User: The target is a bacterial TfoX N-terminal domain-containing protein.

Target sequence: MPNIEAVWARIQEHESEEFHQIRGKAFHYGMFGGSIALSTTNQQIAKSDFEKALERVPLRNTVPVQDLRGPSYIYAILMDKRIRQNDW

Starting minibinder: QIVVEDITFTIESVSKKEVIVRIKNKELDVDVRAEDDEKNDSVEAKFKIGDVYYLVAVYQSALDPNILRVAIFKSKDEDGEWIFIQTLKIKI

Predicted structure:
Amino acid sequence: MPNIEAVWARIQEHESEEFHQIRGKAFHYGMFGGSIALSTTNQQIAKSDFEKALERVPLRNTVPVQDLRGPSYIYAILMDKRIRQNDW
Amino acid sequence: QIVVEDITFTIESVSKKEVIVRIKNKELDVDVRAEDDEKNDSVEAKFKIGDVYYLVAVYQSALDPNILRVAIFKSKDEDGEWIFIQTLKIKI
């Protein structure tokens, strides 16, 4: 299981690329300090939110991360093959 | 190098401590100096066009230090949360 620093580097590597929410809605994100900013909403999601979500992967849906900020975006990013890379 | 909502952003110069960005539309043609914040290992510039705030952040790629990333954001509030627009990669 890679640590949050390794996963954050993957998240940065794929910024500006297209991702899809669980129901298929497209978005992209960019790095903003210790967070990401999203193309479809002004919500920002902190690295610490991704670190907490990593404790709960693999995710079957967005429910296990509903207590975190942007659960539909966290799910979409962490469960994408480019990010998970078969590590969860 | 980027056109966003009829605004042209051109990177005039880039260094580890500052970035100069030319911002141009039909009413405006100015240079903005982004200065090193040292807090975030990046340089940032904010500016307002009409009712919209824009932020340009420049930082090194985590996986390749020879690539700078130039990220552009917008917001309706100067200290609000930002909407991501686009990131450019520049090889140095």

All structures and outcomes here are computed rather than measured, so any statement about binding is a prediction from a modelled interface.

The first step changes the binder's A to V at position 62 and A to P at position 71. A62, in a loop, hydrogen-bonds through its backbone to the target's Q12, while A71, in a strand, grazes the target's M31. What happens?

Model: The pair is expected to help, and this design becomes the template for further substitutions. V62 keeps the backbone bond and also packs against Q12, while P71 still only grazes M31. Valine's extra nonpolar surface may explain the gain, though neither substitution is tested alone.

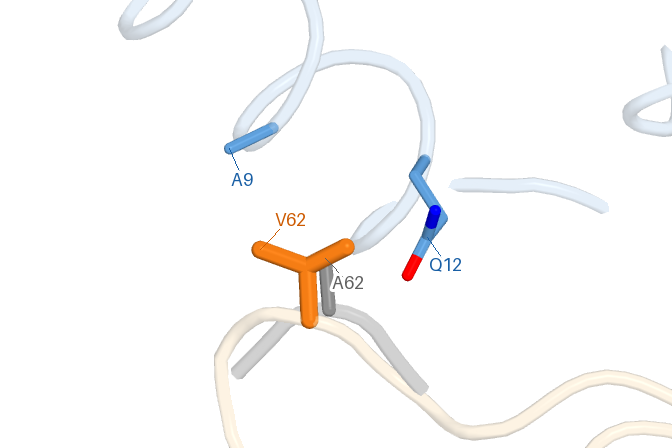
A to V at position 62 near the target's A9 and Q12, with the old side chain gray, the new one orange and target residues blue. Dashes in these pictures mark polar contacts in a single prediction; the description keeps to bonds found in a majority of the models.

User: Next come R to M at position 69 and P to M at position 71, in the same strand. R69 forms salt bridges with the target's E13 and E15 and bonds to its Q12 backbone; P71 brushes its M31.

Model: This is expected to hurt badly, so the template stays. No reliable bound arrangement emerges. Methionine cannot pair with glutamates, which is a plausible cause, but the change at 71 may contribute.

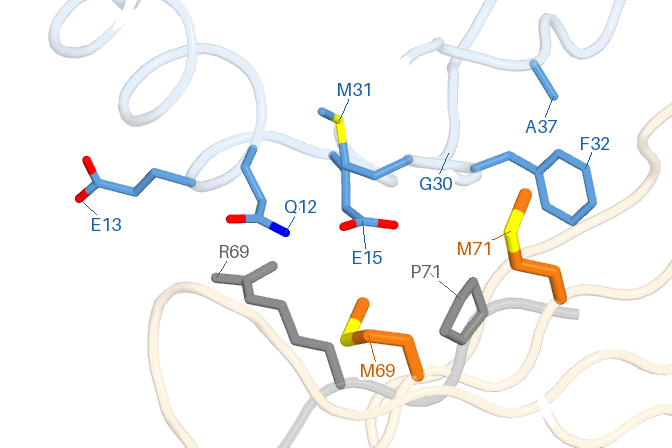
R to M at position 69 and P to M at position 71, with the target's Q12, E13, E15 and M31.

User: What about E to N at position 81 and Q to H at position 86? The loop residue E81 rests on the target's N42 and Q44 and pairs with the target's own R69. Q86, in a strand, skims the target's S16.

Model: Together they are expected to help, and both enter the template. N81 retains only the N42 contact, while H86 hydrogen-bonds to S16. The salt bridge seems dispensable, and the new bond may contribute.

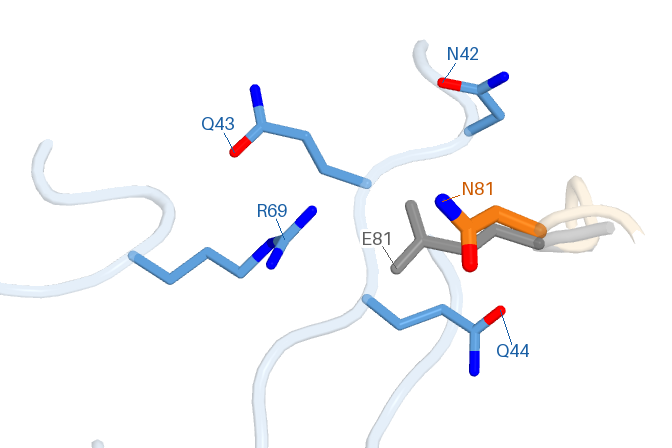
E to N at position 81, with the target's N42, Q43, Q44 and R69.

User: Now take L to K at position 63 and W to P at position 82. L63, in a loop, lies against the target's A9 and E13, and W82, in a strand, against its F32.

Model: Little change is expected, and neither is kept. K63 touches E13 without a salt bridge, and P82 still meets F32. The binder's R69 gains a bond to the target's E13 backbone while its I85 loses one to the target's H28, so gains and losses may cancel.

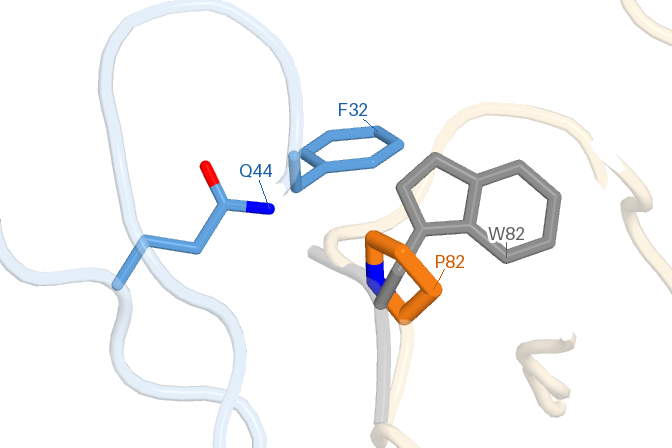
W to P at position 82, with the target's F32 and Q44.

User: Suppose L to K at position 63 comes with Y to R at position 59. Y59, in a loop, packs against the target's Q12 and M31 and hydrogen-bonds to its E15; L63 touches its A9 and E13.

Model: The prediction is about level, leaving the template alone. R59 makes a salt bridge with E15 and keeps M31, and K63 keeps E13. The binder's V62 loses hold of Q12, perhaps offsetting the new charge pair.

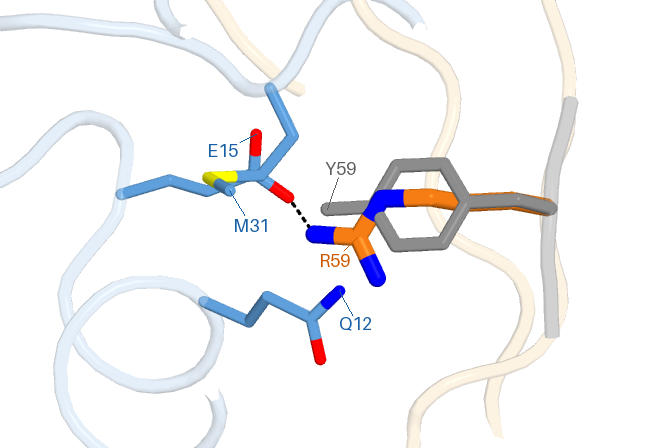
Y to R at position 59, with the target's Q12, E15 and M31.

User: How do L to I at position 63 and W to Y at position 82 fare? Again, L63 covers the target's A9 and E13, and W82 its F32.

Model: They are expected to hurt and are dropped. I63 keeps only E13, Y82 stays on F32, and the binder's I85 loses its bond to the target's H28. Lysine and proline give similar contacts at no apparent cost, so the contacts do not explain this result.

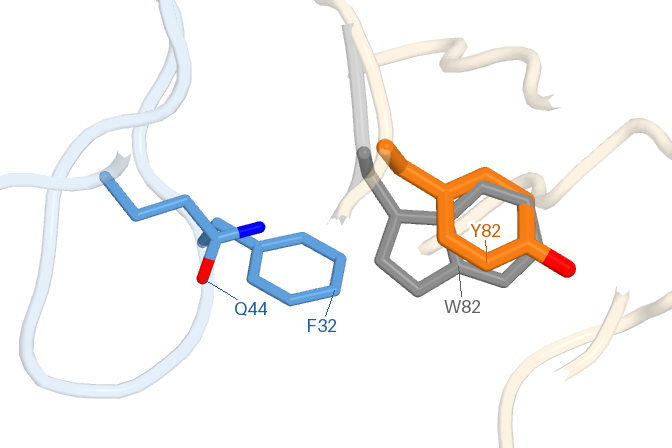
W to Y at position 82, with the target's F32 and Q44.

User: Another step combines Y to R at position 59, S to N at position 61 and L to K at position 63. On the target, Y59 engages Q12, E15 and M31, the loop residue S61 grazes Q12 and E13, and L63 meets A9 and E13.

Model: No real difference is expected, and the template holds. R59 again pairs with E15, but N61 and K63 only brush E13, and the binder's V62 loses its backbone bond to Q12. Asparagine appears to add little.

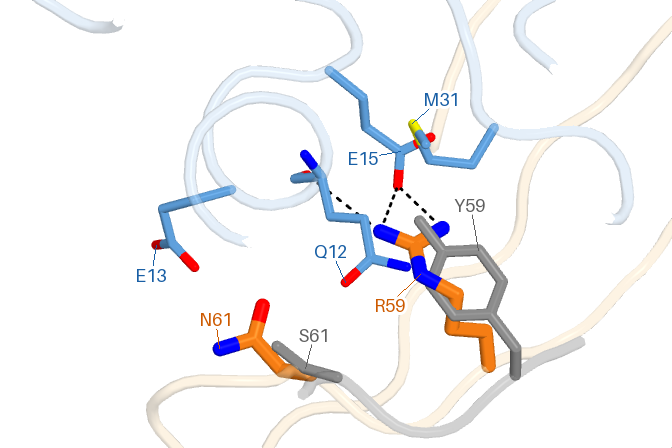
Y to R at position 59 and S to N at position 61, with the target's Q12, E13, E15 and M31.

User: What of Q to Y at position 60 and F to N at position 84? Q60, in a loop, hardly reaches the target's Q12. The strand residue F84 packs against the target's S16, H28, Y29, G30, A37 and L38, bonding backbone to backbone with L38.

Model: These are expected to hurt severely and are discarded. The model finds no dependable placement for the binder. Losing the ring's broad packing could be responsible, but so could the bulky tyrosine at 60.

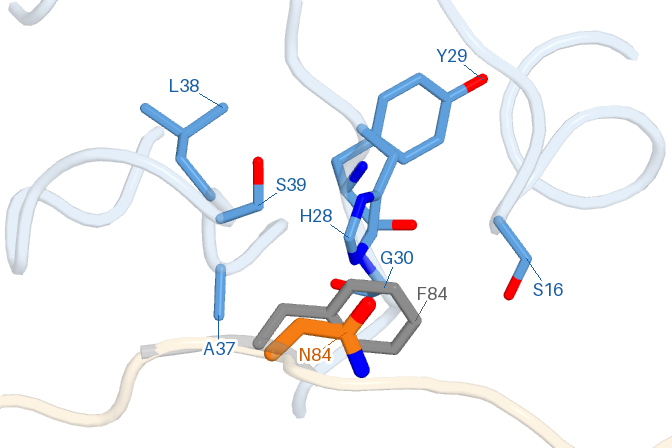
F to N at position 84, with the target's S16, H28 to G30 and A37 to S39.

User: And Y to E at position 59 with F to Y at position 84? Y59 contacts the target's Q12, E15 and M31, and F84 sits in its patch around G30 and L38.

Model: That combination is expected to hurt, so it is left behind. Y84 reproduces phenylalanine's contacts, but E59 has no lasting contact, and the binder's V62 and R69 lose bonds to Q12. Repulsion between E59 and the target's glutamates is a likely reason.

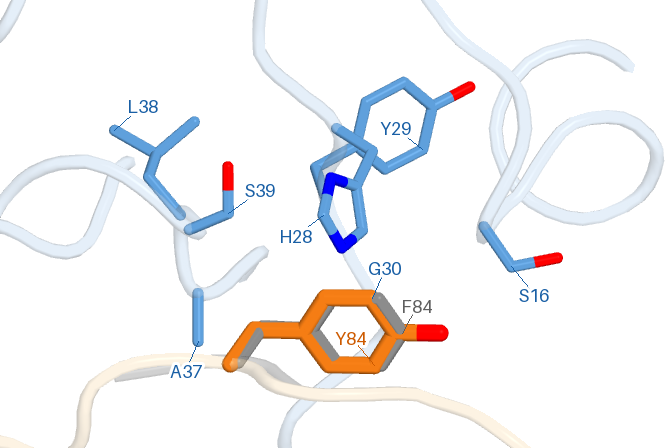
F to Y at position 84, with the target's S16, H28 to G30 and A37 to S39.

User: Consider Q to V at position 60 and R to K at position 69. Q60 skims the target's Q12, while R69 bonds to that residue's backbone and pairs with the target's E13 and E15.

Model: The substitutions are expected to hurt and are not adopted. V60 remains marginal, and K69 keeps the Q12 bond but loses the salt bridges. Charge alone seems insufficient: arginine's longer, forked side chain can probably bridge glutamates that lysine misses.

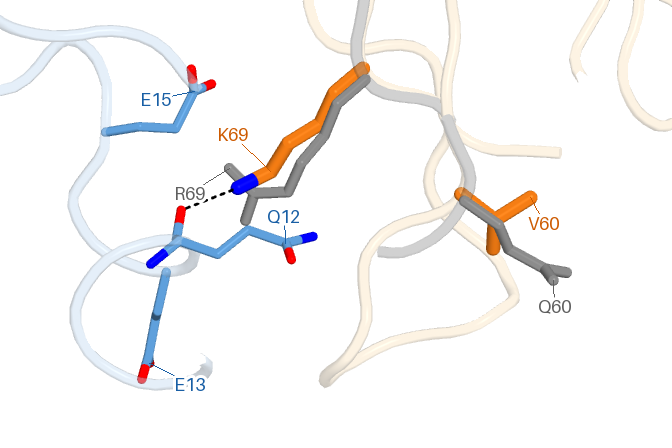
R to K at position 69 and Q to V at position 60, with the target's Q12, E13 and E15.

User: Next are Y to R at position 59, N to G at position 81 and I to L at position 85. Y59 touches the target's Q12, E15 and M31, N81 its N42, and the backbone of I85, in a strand, bonds to its H28.

Model: This set is expected to help and becomes the template. R59 pairs with E15, packs against M31 and now bonds to the Q12 backbone, while the binder's R69 adds a bond to the E13 backbone. G81 barely reaches N42, and L85 makes no steady contact. A better-seated arginine may matter, but R59 is neutral in its earlier combinations, so the credit is shared.

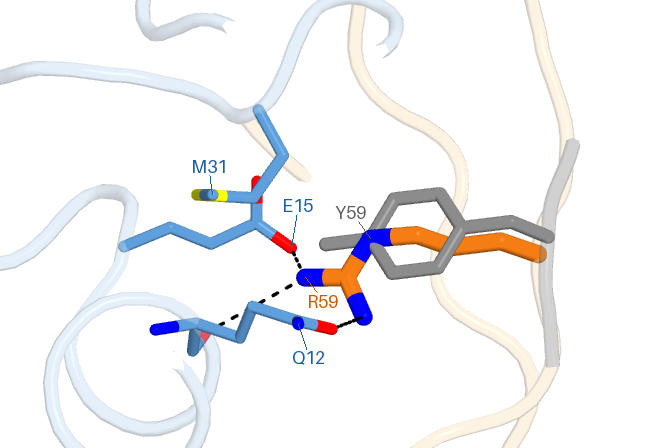
Y to R at position 59, with the target's Q12, E15 and M31.

User: What follows from L to Y at position 63 and F to L at position 84? L63 now rests on the target's E13, and F84 spans its patch from S16 to L38.

Model: They are expected to hurt greatly, and the template stands. Y63 adds a backbone bond to E13. L84 keeps the L38 backbone bond but stops packing against S16, A37 and L38, and the binder's T87 lets go of the target's E15. Leucine may fit this patch poorly, though tyrosine could share the blame.

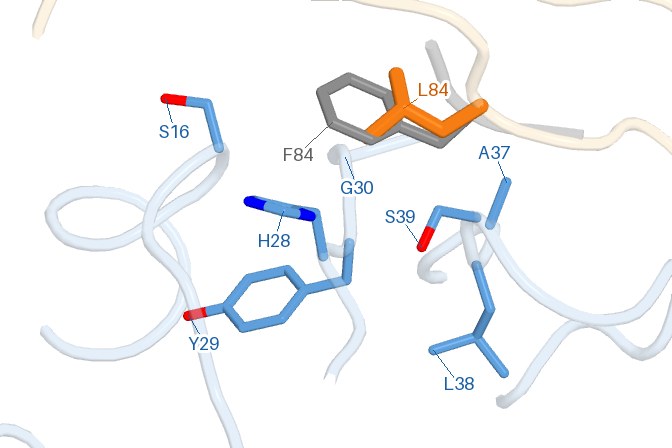
F to L at position 84, with the target's S16, H28 to G30 and A37 to S39.

User: Take P to W at position 71 with F to Y at position 84. P71 lightly touches the target's E15 and M31, and F84 covers the same patch as before.

Model: A large loss is predicted, so neither carries forward. Y84 keeps the patch and adds the target's S39. W71 bonds to E15 and packs against it and M31, while the binder's R59 loses its contacts with these and Q12. The large ring probably crowds out the arginine.

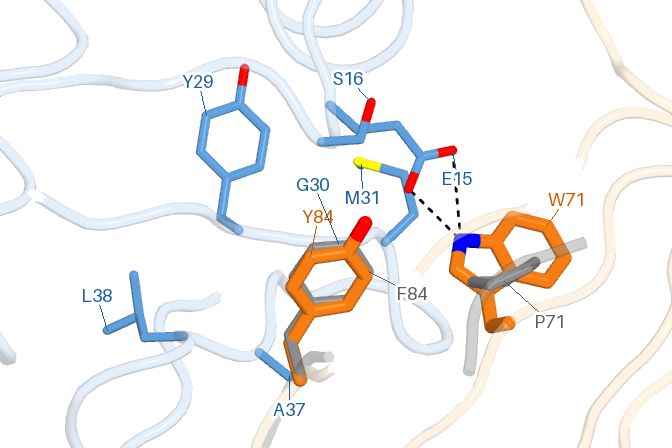
F to Y at position 84 and P to W at position 71, with target residues including E15, G30, M31 and L38.

User: What about V to A at position 19, K to R at position 24 and W to P at position 82? V19 and K24 lie in a strand with no steady target contact; W82 leans on the target's F32.

Model: The trio is expected to hurt and is set aside. P82 touches the target's F32 and Q44, but the binder's L55 loses F32 and its R59 loses the Q12 bond. A19 and R24 stay off the interface. Since P82 is tolerated earlier, an indirect effect on the fold is possible.

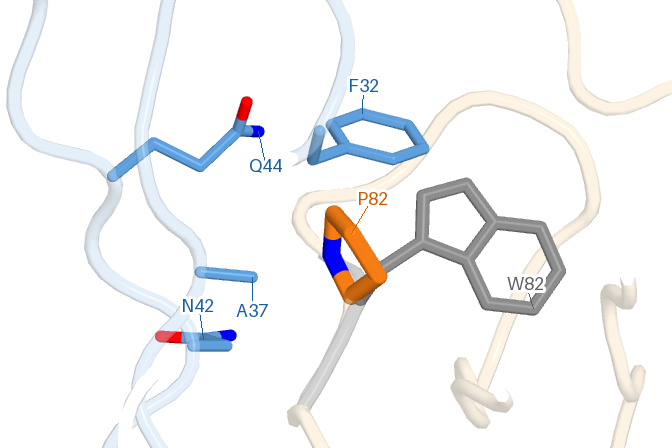
W to P at position 82, with the target's F32, A37, N42 and Q44.

User: Now come I to T at position 20, R to Y at position 59 and F to S at position 84. I20, in a strand, has no stable target contact. R59 holds the target's Q12, E15 and M31, and F84 lies across its H28 to G30, A37, L38 and S16.

Model: This is expected to make little difference, so the template remains. T20 makes no steady contact, and Y59 trades the salt bridge for a hydrogen bond. S84 keeps the L38 backbone bond and hydrogen-bonds to H28 and the G30 backbone. These polar bonds may compensate for lost packing, so a ring at 84 appears not to be essential.

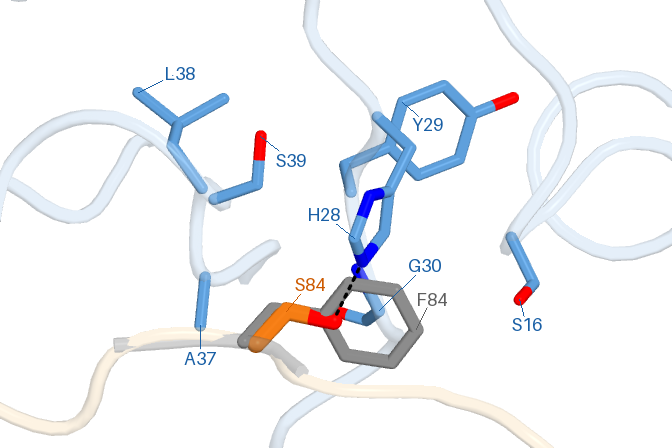
F to S at position 84, with the target's S16, H28 to G30 and A37 to S39.

User: How about R to N at position 69, F to W at position 73 and I to Y at position 83, all in strands? On the target, R69 engages Q12, E13 and E15, F73 packs against F32 and A37, and I83 against S39 and N42.

Model: Expect these to hurt heavily; none is retained. N69 only grazes E15, W73 loses A37, and Y83 shifts onto the target's T40, T41 and N42. The lost salt bridges are a likely cause, consistent with the other replacements at 69, though the larger rings may add to it.

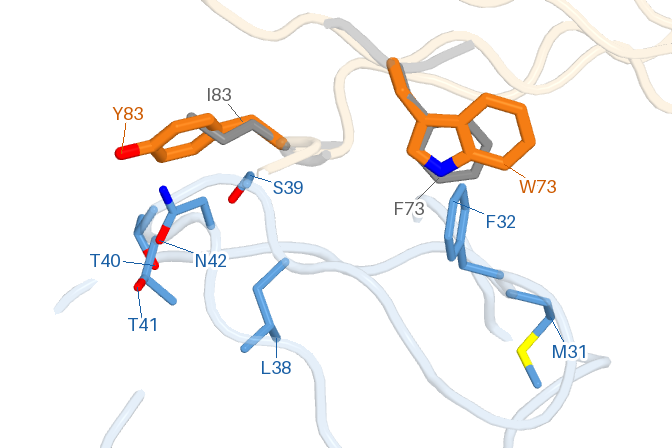
I to Y at position 83 and F to W at position 73, with the target's M31, F32 and L38 to N42.

User: Then there are L to A at position 55 and T to V at position 87, both in strands. L55 packs against the target's F32. T87 touches and hydrogen-bonds to its E15, and bonds through the backbone to its S16.

Model: These are expected to help, giving a new template. A55 scarcely touches F32, and V87 only packs against E15. However, the binder's E44 now meets F32, and its F73 extends over the target's G30 and M31. A smaller residue at 55 may let neighbors settle closer, though its share cannot be separated from valine's.

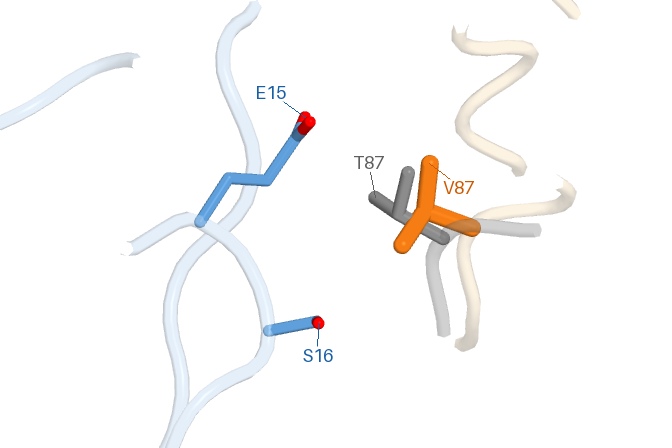
T to V at position 87, with the target's E15 and S16.

User: What happens with A to L at position 55, V to R at position 62 and P to A at position 71? On the target, A55 brushes F32, V62 packs against A9 and Q12, and P71 skims E15 and M31.

Model: They are expected to hurt sharply and are rejected. L55 regains F32 as the binder's E44 loses it. R62 barely meets Q12, A71 has no steady contact, and the binder's R59 loses Q12 and M31. The fit against the target's helix probably loosens, but no single substitution can be blamed.

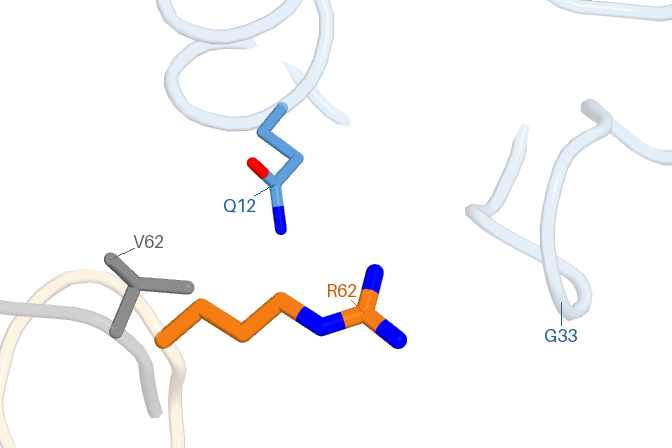
V to R at position 62, with the target's Q12 and G33 and the old binder laid onto the new pose.

User: And R to Y at position 59 with V to T at position 87? R59 bonds to the target's Q12 backbone, pairs with its E15 and touches its M31; V87 rests on E15.

Model: This pair is expected to hurt, leaving the template unchanged. Y59 packs against E15 and M31 without the salt bridge or Q12 bond, and T87 regains a hydrogen bond to E15. That bond may not repay the loss, although Y59 is tolerated in an earlier combination.

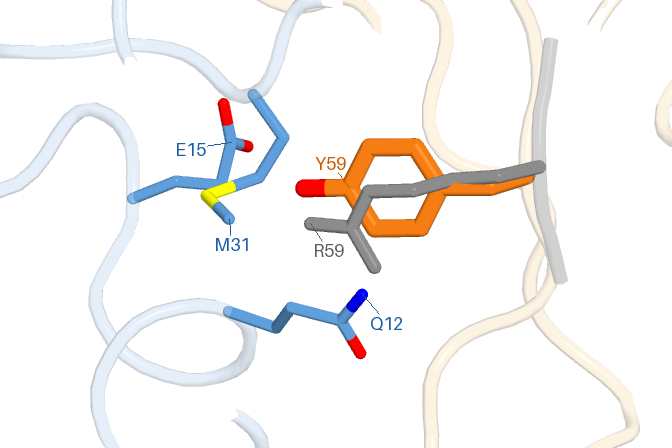
R to Y at position 59, with the target's Q12, E15 and M31.

User: Which design comes out best, and what does this target want?

Model: The best is the template from step 17, carrying A55, R59, V62, P71, G81, L85, H86 and V87. It is predicted to bind far better than the start, with a confidently modelled interface.

Final sequence: QIVVEDITFTIESVSKKEVIVRIKNKELDVDVRAEDDEKNDSVEAKFKIGDVYYAVAVRQSVLDPNILRVPIFKSKDEDGGWIFLHVLKIKI

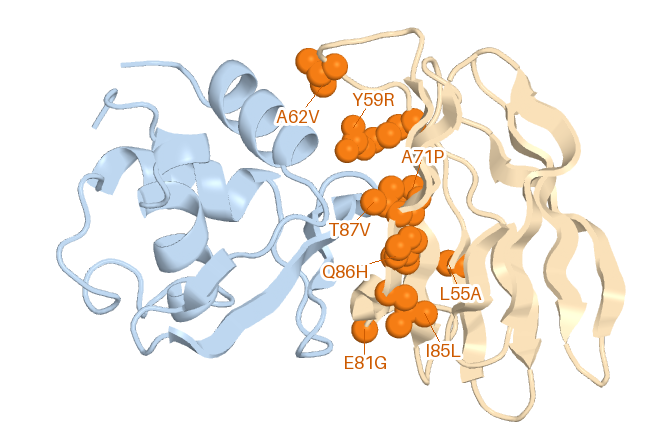
The whole final complex, with the target pale blue, the binder pale orange and side chains that differ from the start as orange spheres.

The predictions favor arginine at binder position 69, facing the target's E13 and E15, supported by arginine at 59, where tyrosine is sometimes tolerated. Nearby, they favor modest nonpolar side chains: valine at 62 against the target's A9 and Q12, leucine at 63 against E13, and valine at 87 against E15.

Along the target's strands, they favor phenylalanine at binder position 73, covering G30 to F32 and A37, with a small residue at 55. Binder position 84 bonds backbone to backbone with the target's L38 and suits phenylalanine, though hydrogen-bonding serine is accommodated in one combination. The binder's W82 and I83 extend the packing across the target's F32, S39, T41, N42 and Q44.

Since every step combines substitutions, these preferences are inferences. The predictions argue against replacing the binder's R69, even with lysine, and against an acid at 59, bulk at 71, arginine at 62, or asparagine, leucine or tyrosine at 84.